Biochemist: Our target, a cyclic nucleotide-binding domain-containing protein from Muribaculaceae, presents a site where charged and greasy side chains mingle across helix and strand. How can an antibody Fv cover the greasy parts while replacing the water it strips from polar groups?

The target sequence is: MAQFNLYDSLIDLSMIKSYCREKGSLCLYAKEEHFVQQGEVGKYLGVVESGYFKYQVITSSGKEAVVGFAFEGEIVVDFYNSYNRCPSEITIKAGSASSVSQIRISEARELINTTFDGNLSSLNGILFNEIYVRYLELYRKTPTERYIDLINQYPQIFDIVSLRDIASYLLITPVYLSRIRKIIAINTGE

The starting Fv is: VH: QVQLVQSGAEVKKPGASVKVSCKGSGYDFKYKTVHWVRQAPGQRLEWIGEIFPAIRETKYNQKFKGRVTLTVDISASTAYMELSSLRSEDTAVYYCARYGRPRTSGFAIWGQGTLVTVSS VL: DVVMTQSPLSLPVTPGEPASISCRSSQSVQDSSGFNYLNWYLQKPGQSPQLLIYGASNRHSGVPDRFSGSGSGTDFTLKISRVEAEDVGVYYCMQNFHSPDTFGQGTKVEIK

Backbone model:
């Protein structure tokens, strides 16, 4: 099964997602509406029921850069900062009209404490490793290799997310991404 | 297909207890809250309580004042409602129900109902 | 407890004619995002309740488009644009925003 966020396959999140669906509130988000705004303490954890969310930072030039996504069936949260009651380092906003089954972060904290007996070490280790590997790949791999990894992991992304945002996520220009896609399509006979 | 199948009708005397079962099939039982609702003859539907099987979290309608106990057997995909200290006014059809997806979808799935008759 | 009040309690209708049922809650069942935790059920004679409308206005899968719901906060309406013989039964509104979940008294819809 294709998943964008690898931690979803490494951590059994079924109970948390089901709790959001069974006990939470369904909240609707218009395109570009904030789930959490950079600099504010995140209030919610949710599961995406429809649409998708993009994770962004503001660059030094004041522009938005995409650093991640949450798609249907995935958890949406700035977990580290929200769990620790710290202001978010990122903005999370709806990439399209979306809906989220969400609970307050205080409820999520209690649920996670019960599930992991208050021991977050293994959870944090898995989340850190995913980020750390991705960080290292920016130095290890060419843009073409990063593109190939992306389509192997989550091929449907181009049906959901704009070319501009995917290029931003890959740290390349939309023109360069278009070139890479064309080259790969020729080589695979597509 | 998603189904809830309940145990058969029961006749009880005042002061006794009754335990109604509700077997879920066609879905992952431990991740869907089971709700219990009753309907006395000629009366409105009345919510009794709920249980979330994965962590056995329960909520009860205060009206039943601790007379109701909700439990689950996850390996059998079965929820149970036990009502003790029965009174004649507890005569009703008892239903189990669950939400569609998510909670905001209302009770999309209902059991067939279990008639409990309390008579002296 | 949130009291749900339906009107009318009995509604004889002629086949092909419209029907309208009101439901009022004693407290708002709308959350901060604007979602209304108001559901409509039909209980046909001898059957379990079946879901018609959730979130005040969303038809459950398989429900004919002659059924529509509207309203927000405390005042809600179920409409049947053209009543058919299969629509007879008792209609209930329910809220699941405040604990405990509560139902209206029911509206018995019958063919004249």
């Amino acid at each position: 099964m294709a998943q964008f966020n690898l931690y979803d396959s490494l951590i059994d999140l079924s109970m948390i997602k089901s709790y959001c669906r069974e006990k939470g509130s369904l909240c609707l988000y218009a395109k570009e509406e904030h789930f959490v705004q950079q600099g504010e303490v995140g209030k919610y954890l949710g599961v995406v029921e429809s649409g998708y969310f993009k994770y962004q930072v503001i660059t030094s030039s004041g522009k938005e850069a995409v650093v991640g996504f949450a798609f249907e069936g995935e958890i949406v949260v700035d977990f580290y900062n929200s769990y620790n009651r710290c202001p978010s380092e990122i903005t999370i906003k709806a990439g399209s009209a979306s809906s989220v089954s969400q609970i307050r972060i205080s409820e999520a904290r209690e649920l996670i404490n019960t599930t992991f007996d208050g021991n977050l070490s293994s959870l944090n280790g898995i989340l850190f490793n995913e980020i750390y590997v991705r960080y290292l790949e920016l130095y290890r791999k060419t843009p073409t290799e990063r593109y190939i990894d992306l389509i192997n992991q989550y091929p449907q992304i181009f049906d959901i997310v704009s070319l501009r945002d995917i290029a931003s996520y890959l740290l390349i220009t939309p023109v360069y991404l278009s070139r890479i896609r064309k080259i790969i399509a020729i080589n695979t006979g597509e | 297909q998603v189904q809830l199948v309940q145990s058969g009708a029961e006749v009880k005397k005042p002061g006794a207890s009754v335990k109604v079962s509700c077997k879920g099939s066609g879905y992952d039982f431990k991740y869907k809250t089971v709700h219990w609702v009753r309907q006395a003859p000629g009366q409105r539907l009345e919510w009794i309580g709920e249980i979330f099987p994965a962590i056995r979290e329960t909520k009860y309608n205060q009206k039943f004042k601790g007379r109701v106990t909700l439990t689950v057997d996850i390996s059998a995909s079965t929820a149970y409602m036990e009502l003790s200290s029965l009174r004649s006014e507890d005569t009703a059809v008892y239903y189990c129900a669950r939400y569609g997806r998510p909670r905001t979808s209302g009770f999309a799935i209902w059991g067939q109902g279990t008639l409990v008759t309390v008579s002296s | 407890d949130v009291v749900m009040t339906q009107s009318p309690l009995s509604l004889p209708v002629t086949p092909g004619e419209p029907a309208s049922i009101s439901c009022r809650s004693s407290q708002s069942v709308q959350d901060s995002s604007g979602f209304n935790y108001l559901n409509w059920y039909l209980q046909k004679p001898g059957q379990s309740p079946q879901l018609l409308i959730y979130g005040a206005s969303n038809r459950h899968s398989g429900v004919p488009d002659r059924f529509s719901g509207s309203g927000s906060g405390t005042d809600f309406t179920l409409k049947i644009s053209r009543v058919e013989a299969e629509d007879v039964g008792v209609y209930y509104c329910m809220q699941n925003f405040h604990s405990p979940d509560t139902f209206g008294q029911g509206t018995k819809v019958e063919i004249k």

Structural biologist: Every structure and binding outcome we discuss is computed, not measured. Residues are numbered sequentially along each chain, without an antibody numbering scheme. Each mutation is made on, and compared with, the best design so far, called the template.

Biochemist: The first trial changes heavy-chain Arg103 to Gln, in CDR-H3. What does the arginine touch?

Structural biologist: That is unclear, since the starting Fv cannot be placed reliably on the target. The mutant is a poorer predicted binder. Its placement is also uncertain, so contacts offer no explanation, and Arg stays.

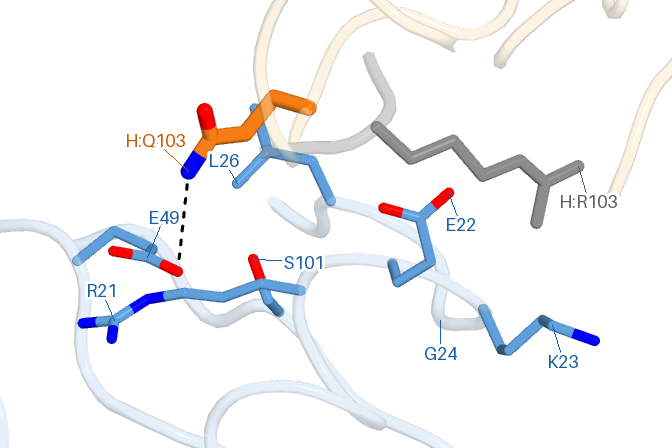
Heavy-chain Arg103 to Gln near target Arg21, Lys23 and Gly24, with the old side chain gray, the new one orange and target residues blue. Here and below, any dashes link polar atoms that lie close in one sampled model; the discussion ignores those that don't recur across predictions.

Biochemist: What about light-chain Asp31 to Asn, in CDR-L1?

Structural biologist: The aspartate's partners are likewise unknown. This mutation is predicted to boost binding greatly and enters the template. The Fv now has a defined position, with the asparagine hydrogen-bonded to the backbone of target Leu26. A neutral amide probably suits this strand because it can donate hydrogen bonds and is easier to bury than a carboxylate.

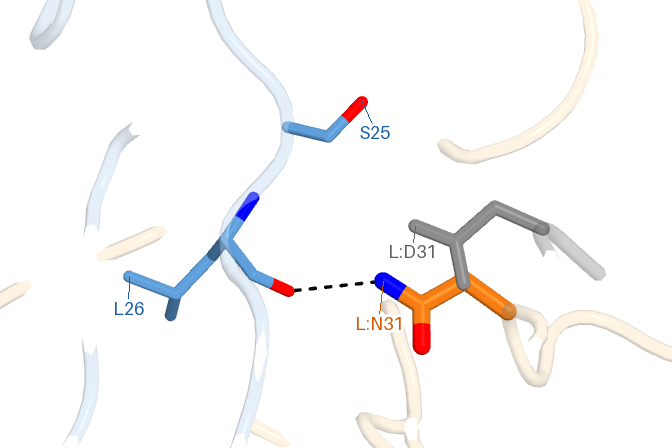
Light-chain Asp31 to Asn, with target Ser25 and Leu26.

Biochemist: And light-chain Phe35 to Ser, in the same loop?

Structural biologist: The ring rests against target Leu26 and Leu28. Serine underperforms in silico and is dropped. It hydrogen-bonds to the target Leu26 backbone but gives up the leucine packing, and light-chain Ser33 stops packing against target Leu28. The lost nonpolar contact seems to outweigh this bond and some heavy-chain gains.

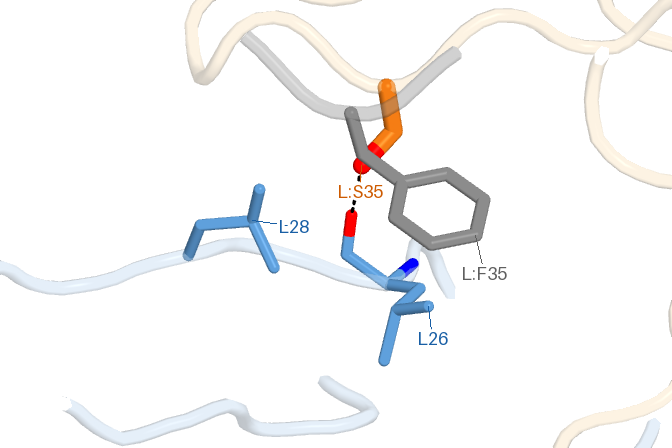
Light-chain Phe35 to Ser, with target Leu26 and Leu28.

Biochemist: How does heavy-chain Phe52 to Asp fare, in CDR-H2?

Structural biologist: This phenylalanine lies along a target helix, touching Ser18, Tyr19, Glu22 and Lys23. Aspartate is strongly disfavored by the calculation, so the template stands. The complex loses its defined arrangement, plausibly because a broad packing surface gives way to a negative charge near target Glu22.

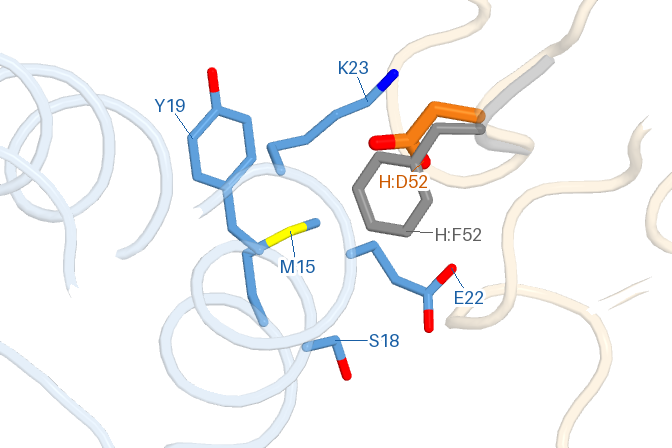
Heavy-chain Phe52 to Asp, laid onto the template's pose, with target Ser18, Tyr19, Glu22 and Lys23.

Biochemist: And heavy-chain Phe52 to Ile?

Structural biologist: The same helix contacts are at stake. The variant is a far poorer predicted binder and is set aside. It has no reliable placement either, suggesting that hydrophobicity alone cannot replace the ring's size and flat shape.

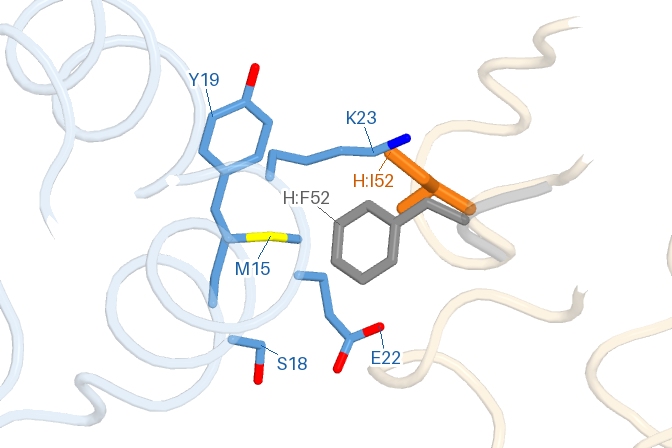
Heavy-chain Phe52 to Ile, laid onto the template's pose, with target Met15, Ser18 and Tyr19.

Biochemist: What happens with light-chain Ser33 to Phe, in CDR-L1?

Structural biologist: The serine sits against target Cys27 and Leu28 and hydrogen-bonds to the latter's backbone. Phenylalanine is predicted to diminish binding, so Ser remains. The ring keeps only the cysteine contact, and heavy-chain contacts shift, some gained and some lost. Added bulk and the missing hydroxyl probably spoil the fit against the strand.

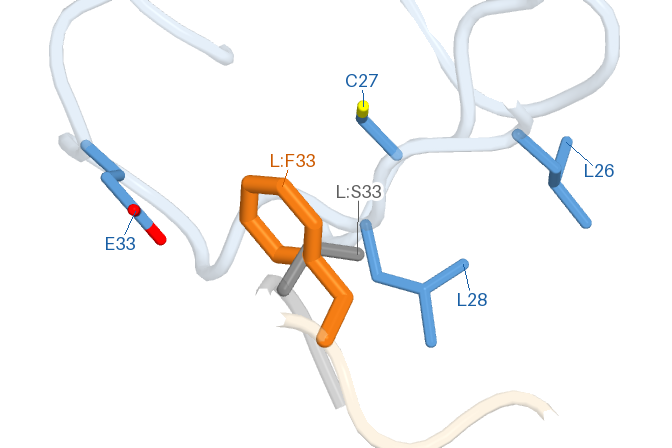
Light-chain Ser33 to Phe, with target Leu26, Cys27 and Leu28.

Biochemist: Back in CDR-H2, what of heavy-chain Phe52 to Thr?

Structural biologist: Again the ring starts against target Ser18, Tyr19, Glu22 and Lys23. Threonine underperforms badly in silico, and Phe is retained. No trustworthy complex emerges. Charged, aliphatic and small polar replacements thus all point toward a need for the large aromatic face.

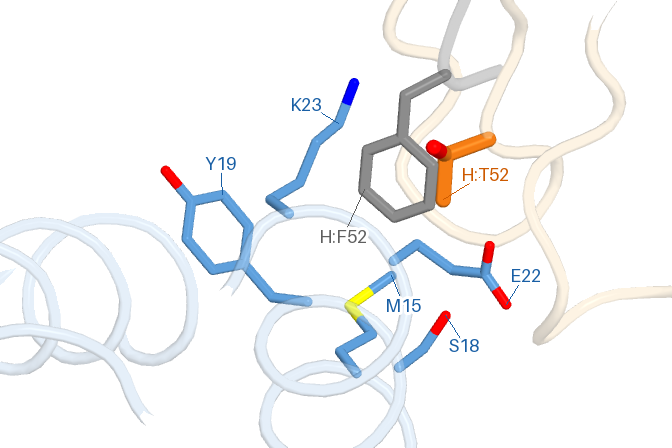
Heavy-chain Phe52 to Thr, with target Ser18, Tyr19, Glu22 and Lys23.

Biochemist: How about heavy-chain Tyr99 to Lys, in CDR-H3?

Structural biologist: The tyrosine only grazes target Glu22. Lysine is disfavored by the calculation and left out. It also just brushes that glutamate, forming no salt bridge. Other heavy-chain residues gain contacts, so the contacts do not explain the decline.

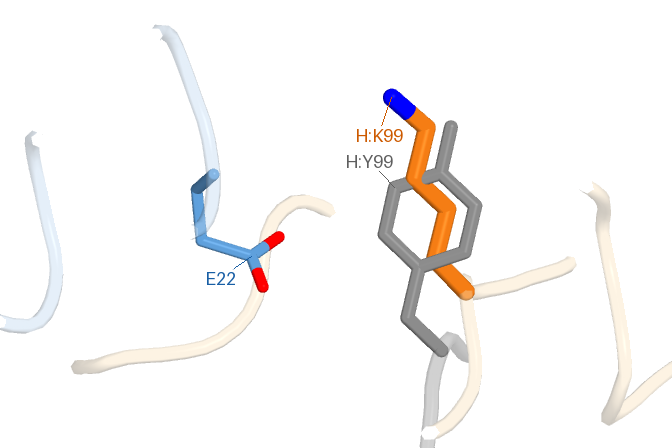
Heavy-chain Tyr99 to Lys, with target Glu22.

Biochemist: What does light-chain Phe35 to Val do?

Structural biologist: The ring, as before, covers target Leu26 and Leu28. The valine variant outperforms in silico and becomes the template. Valine touches both leucines, while heavy-chain Glu57 gains packing and a hydrogen bond with target Tyr19, and heavy-chain Ala54 leaves target Met15. Taken with the serine result, this suggests a preference for a compact nonpolar side chain.

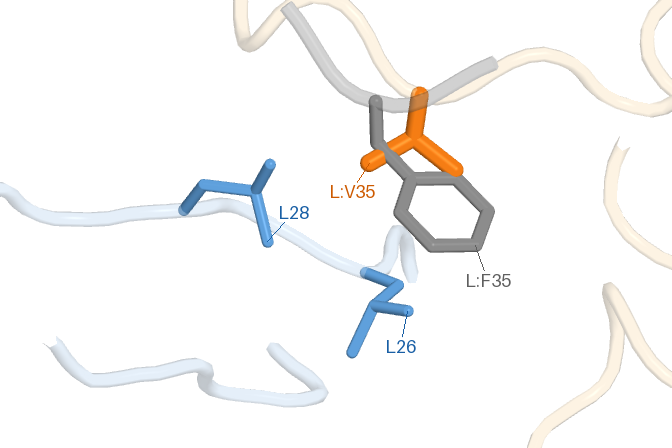
Light-chain Phe35 to Val, with target Leu26 and Leu28.

Biochemist: And heavy-chain Pro102 to Asn, in CDR-H3?

Structural biologist: The proline has no consistent contact with the target. Asparagine is strongly favored by the calculation and is carried forward. It leans against target Arg21, while heavy-chain Arg103 gains a hydrogen bond to the target Lys23 backbone and heavy-chain Phe52 reaches target Met15. Releasing proline's backbone constraint may let the loop settle closer, though the new side chain could also contribute.

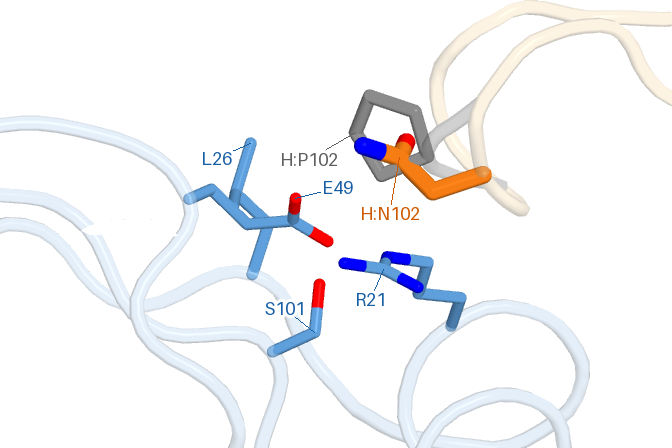
Heavy-chain Pro102 to Asn, with target Arg21, Leu26, Glu49 and Ser101.

Biochemist: Further along that loop, what about heavy-chain Phe107 to Leu?

Structural biologist: This ring makes no lasting target contact. Predicted binding is about the same, so the template is kept. Leucine does not engage the target either, which probably explains the indifference.

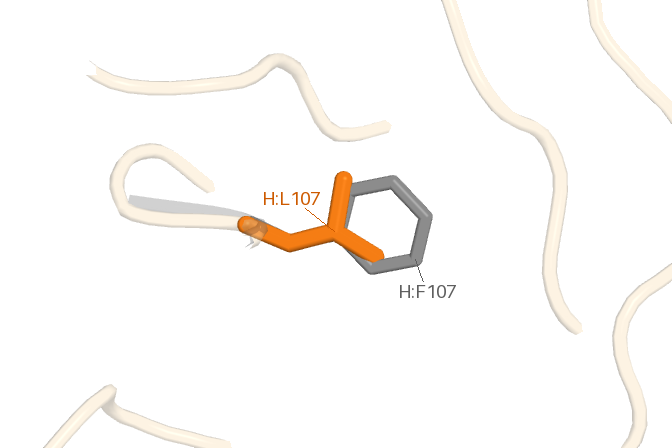
Heavy-chain Phe107 to Leu, with no target residue close enough to draw.

Biochemist: What follows from heavy-chain Glu57 to Gln, in CDR-H2?

Structural biologist: The glutamate touches and hydrogen-bonds to target Tyr19 and forms a salt bridge with target Lys23. The calculation has no clear preference, and Glu stays. Glutamine loses the tyrosine contacts but hydrogen-bonds to the lysine, and light-chain Asn31 gains a bond to target Ser25. These exchanges may roughly cancel.

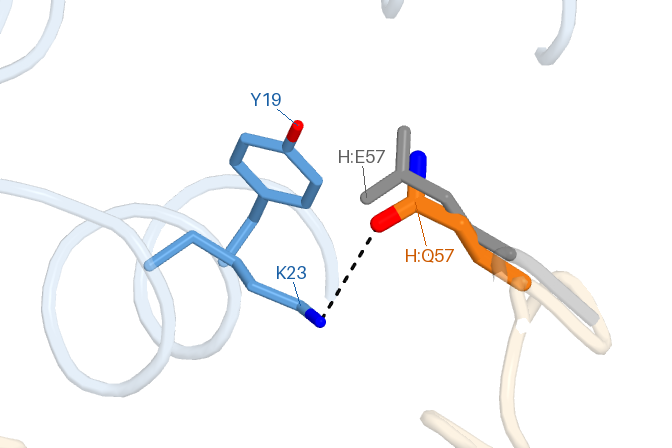
Heavy-chain Glu57 to Gln, with target Tyr19 and Lys23.

Biochemist: And heavy-chain Arg101 to Lys, in CDR-H3?

Structural biologist: The arginine forms a salt bridge with target Glu49, close to the like charge of target Arg21. Lysine performs comparably in silico and is not adopted. It keeps the bridge without that close approach, so either cation seems adequate.

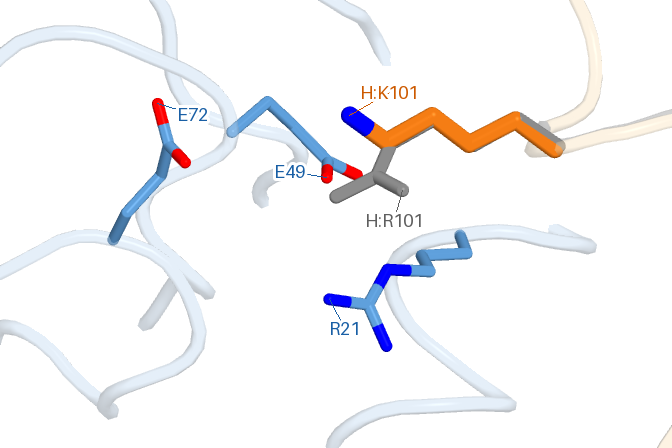
Heavy-chain Arg101 to Lys, with target Arg21, Glu49 and Glu72.

Biochemist: In CDR-H1, how does heavy-chain Tyr31 to Asn fare?

Structural biologist: The tyrosine lies over target Ser14, Met15 and Ser18. The mutant is a similar predicted binder, leaving the template unchanged. Asparagine hydrogen-bonds to target Ser14 and still touches the other two, apparently making up for the ring.

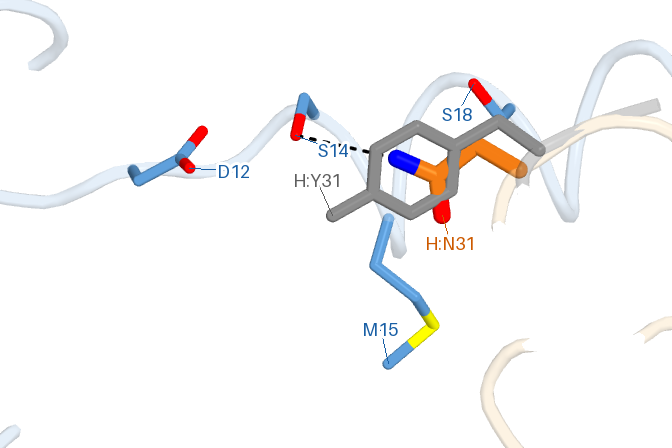
Heavy-chain Tyr31 to Asn, with target Ser14, Met15 and Ser18.

Biochemist: What about heavy-chain Thr33 to Ser, in the same loop?

Structural biologist: The threonine hydrogen-bonds to target Glu22 through both its backbone and its side chain. Predicted binding hardly moves, and Thr remains. Serine keeps only the backbone bond, while heavy-chain Phe52 gains contact with that glutamate. The side-chain bond may be dispensable, or its loss compensated.

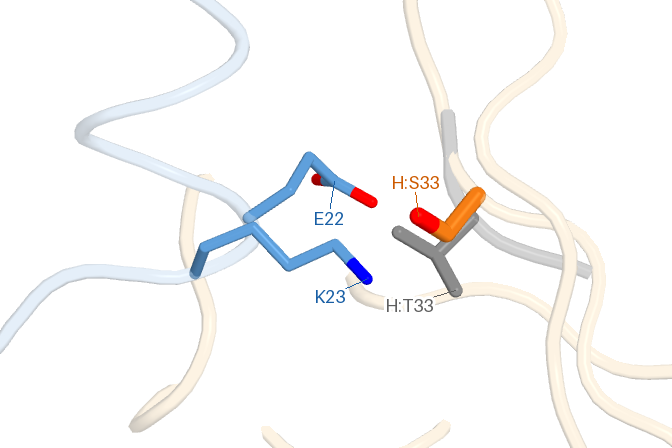
Heavy-chain Thr33 to Ser, with target Glu22 and Lys23.

Biochemist: Which design ranks highest overall?

Structural biologist: The one combining light-chain Asp31 to Asn, light-chain Phe35 to Val and heavy-chain Pro102 to Asn. It is a far better predicted binder than the start, with a confidently modelled interface.

Its sequence is: VH: QVQLVQSGAEVKKPGASVKVSCKGSGYDFKYKTVHWVRQAPGQRLEWIGEIFPAIRETKYNQKFKGRVTLTVDISASTAYMELSSLRSEDTAVYYCARYGRNRTSGFAIWGQGTLVTVSS VL: DVVMTQSPLSLPVTPGEPASISCRSSQSVQNSSGVNYLNWYLQKPGQSPQLLIYGASNRHSGVPDRFSGSGSGTDFTLKISRVEAEDVGVYYCMQNFHSPDTFGQGTKVEIK

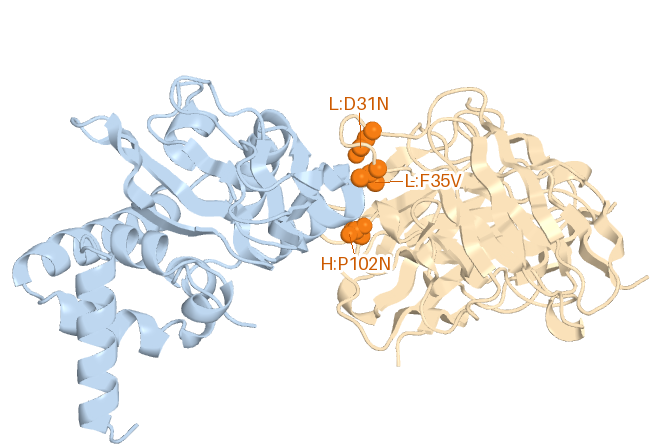
The whole final complex, with the target pale blue, the binder pale orange and side chains that differ from the start as orange spheres.

Biochemist: So what does this target want from a binder?

Structural biologist: Along the target strand from Leu26 to Leu28, the predictions favor small, neutral groups that hydrogen-bond to the backbone, namely light-chain Asn31 and Ser33, beside a compact hydrophobe, light-chain Val35. On the target helix they favor an aromatic ring, heavy-chain Phe52, against Met15, Ser18 and Tyr19. Between these patches they favor heavy-chain Asn102 beside target Arg21, with heavy-chain Arg103 bonding to the nearby target backbone.

Modelled salt bridges join heavy-chain Lys32 to target Glu22, heavy-chain Glu50 and Glu57 to target Lys23, and heavy-chain Arg101 to target Glu49. The heavy chain has some latitude, tolerating Asn31, Ser33, Gln57, Lys101 or Leu107 individually. The predictions argue against Asp31, Phe33 and Ser35 in the light chain, and against Lys99, Pro102, Gln103 and especially the loss of the Phe52 ring in the heavy chain.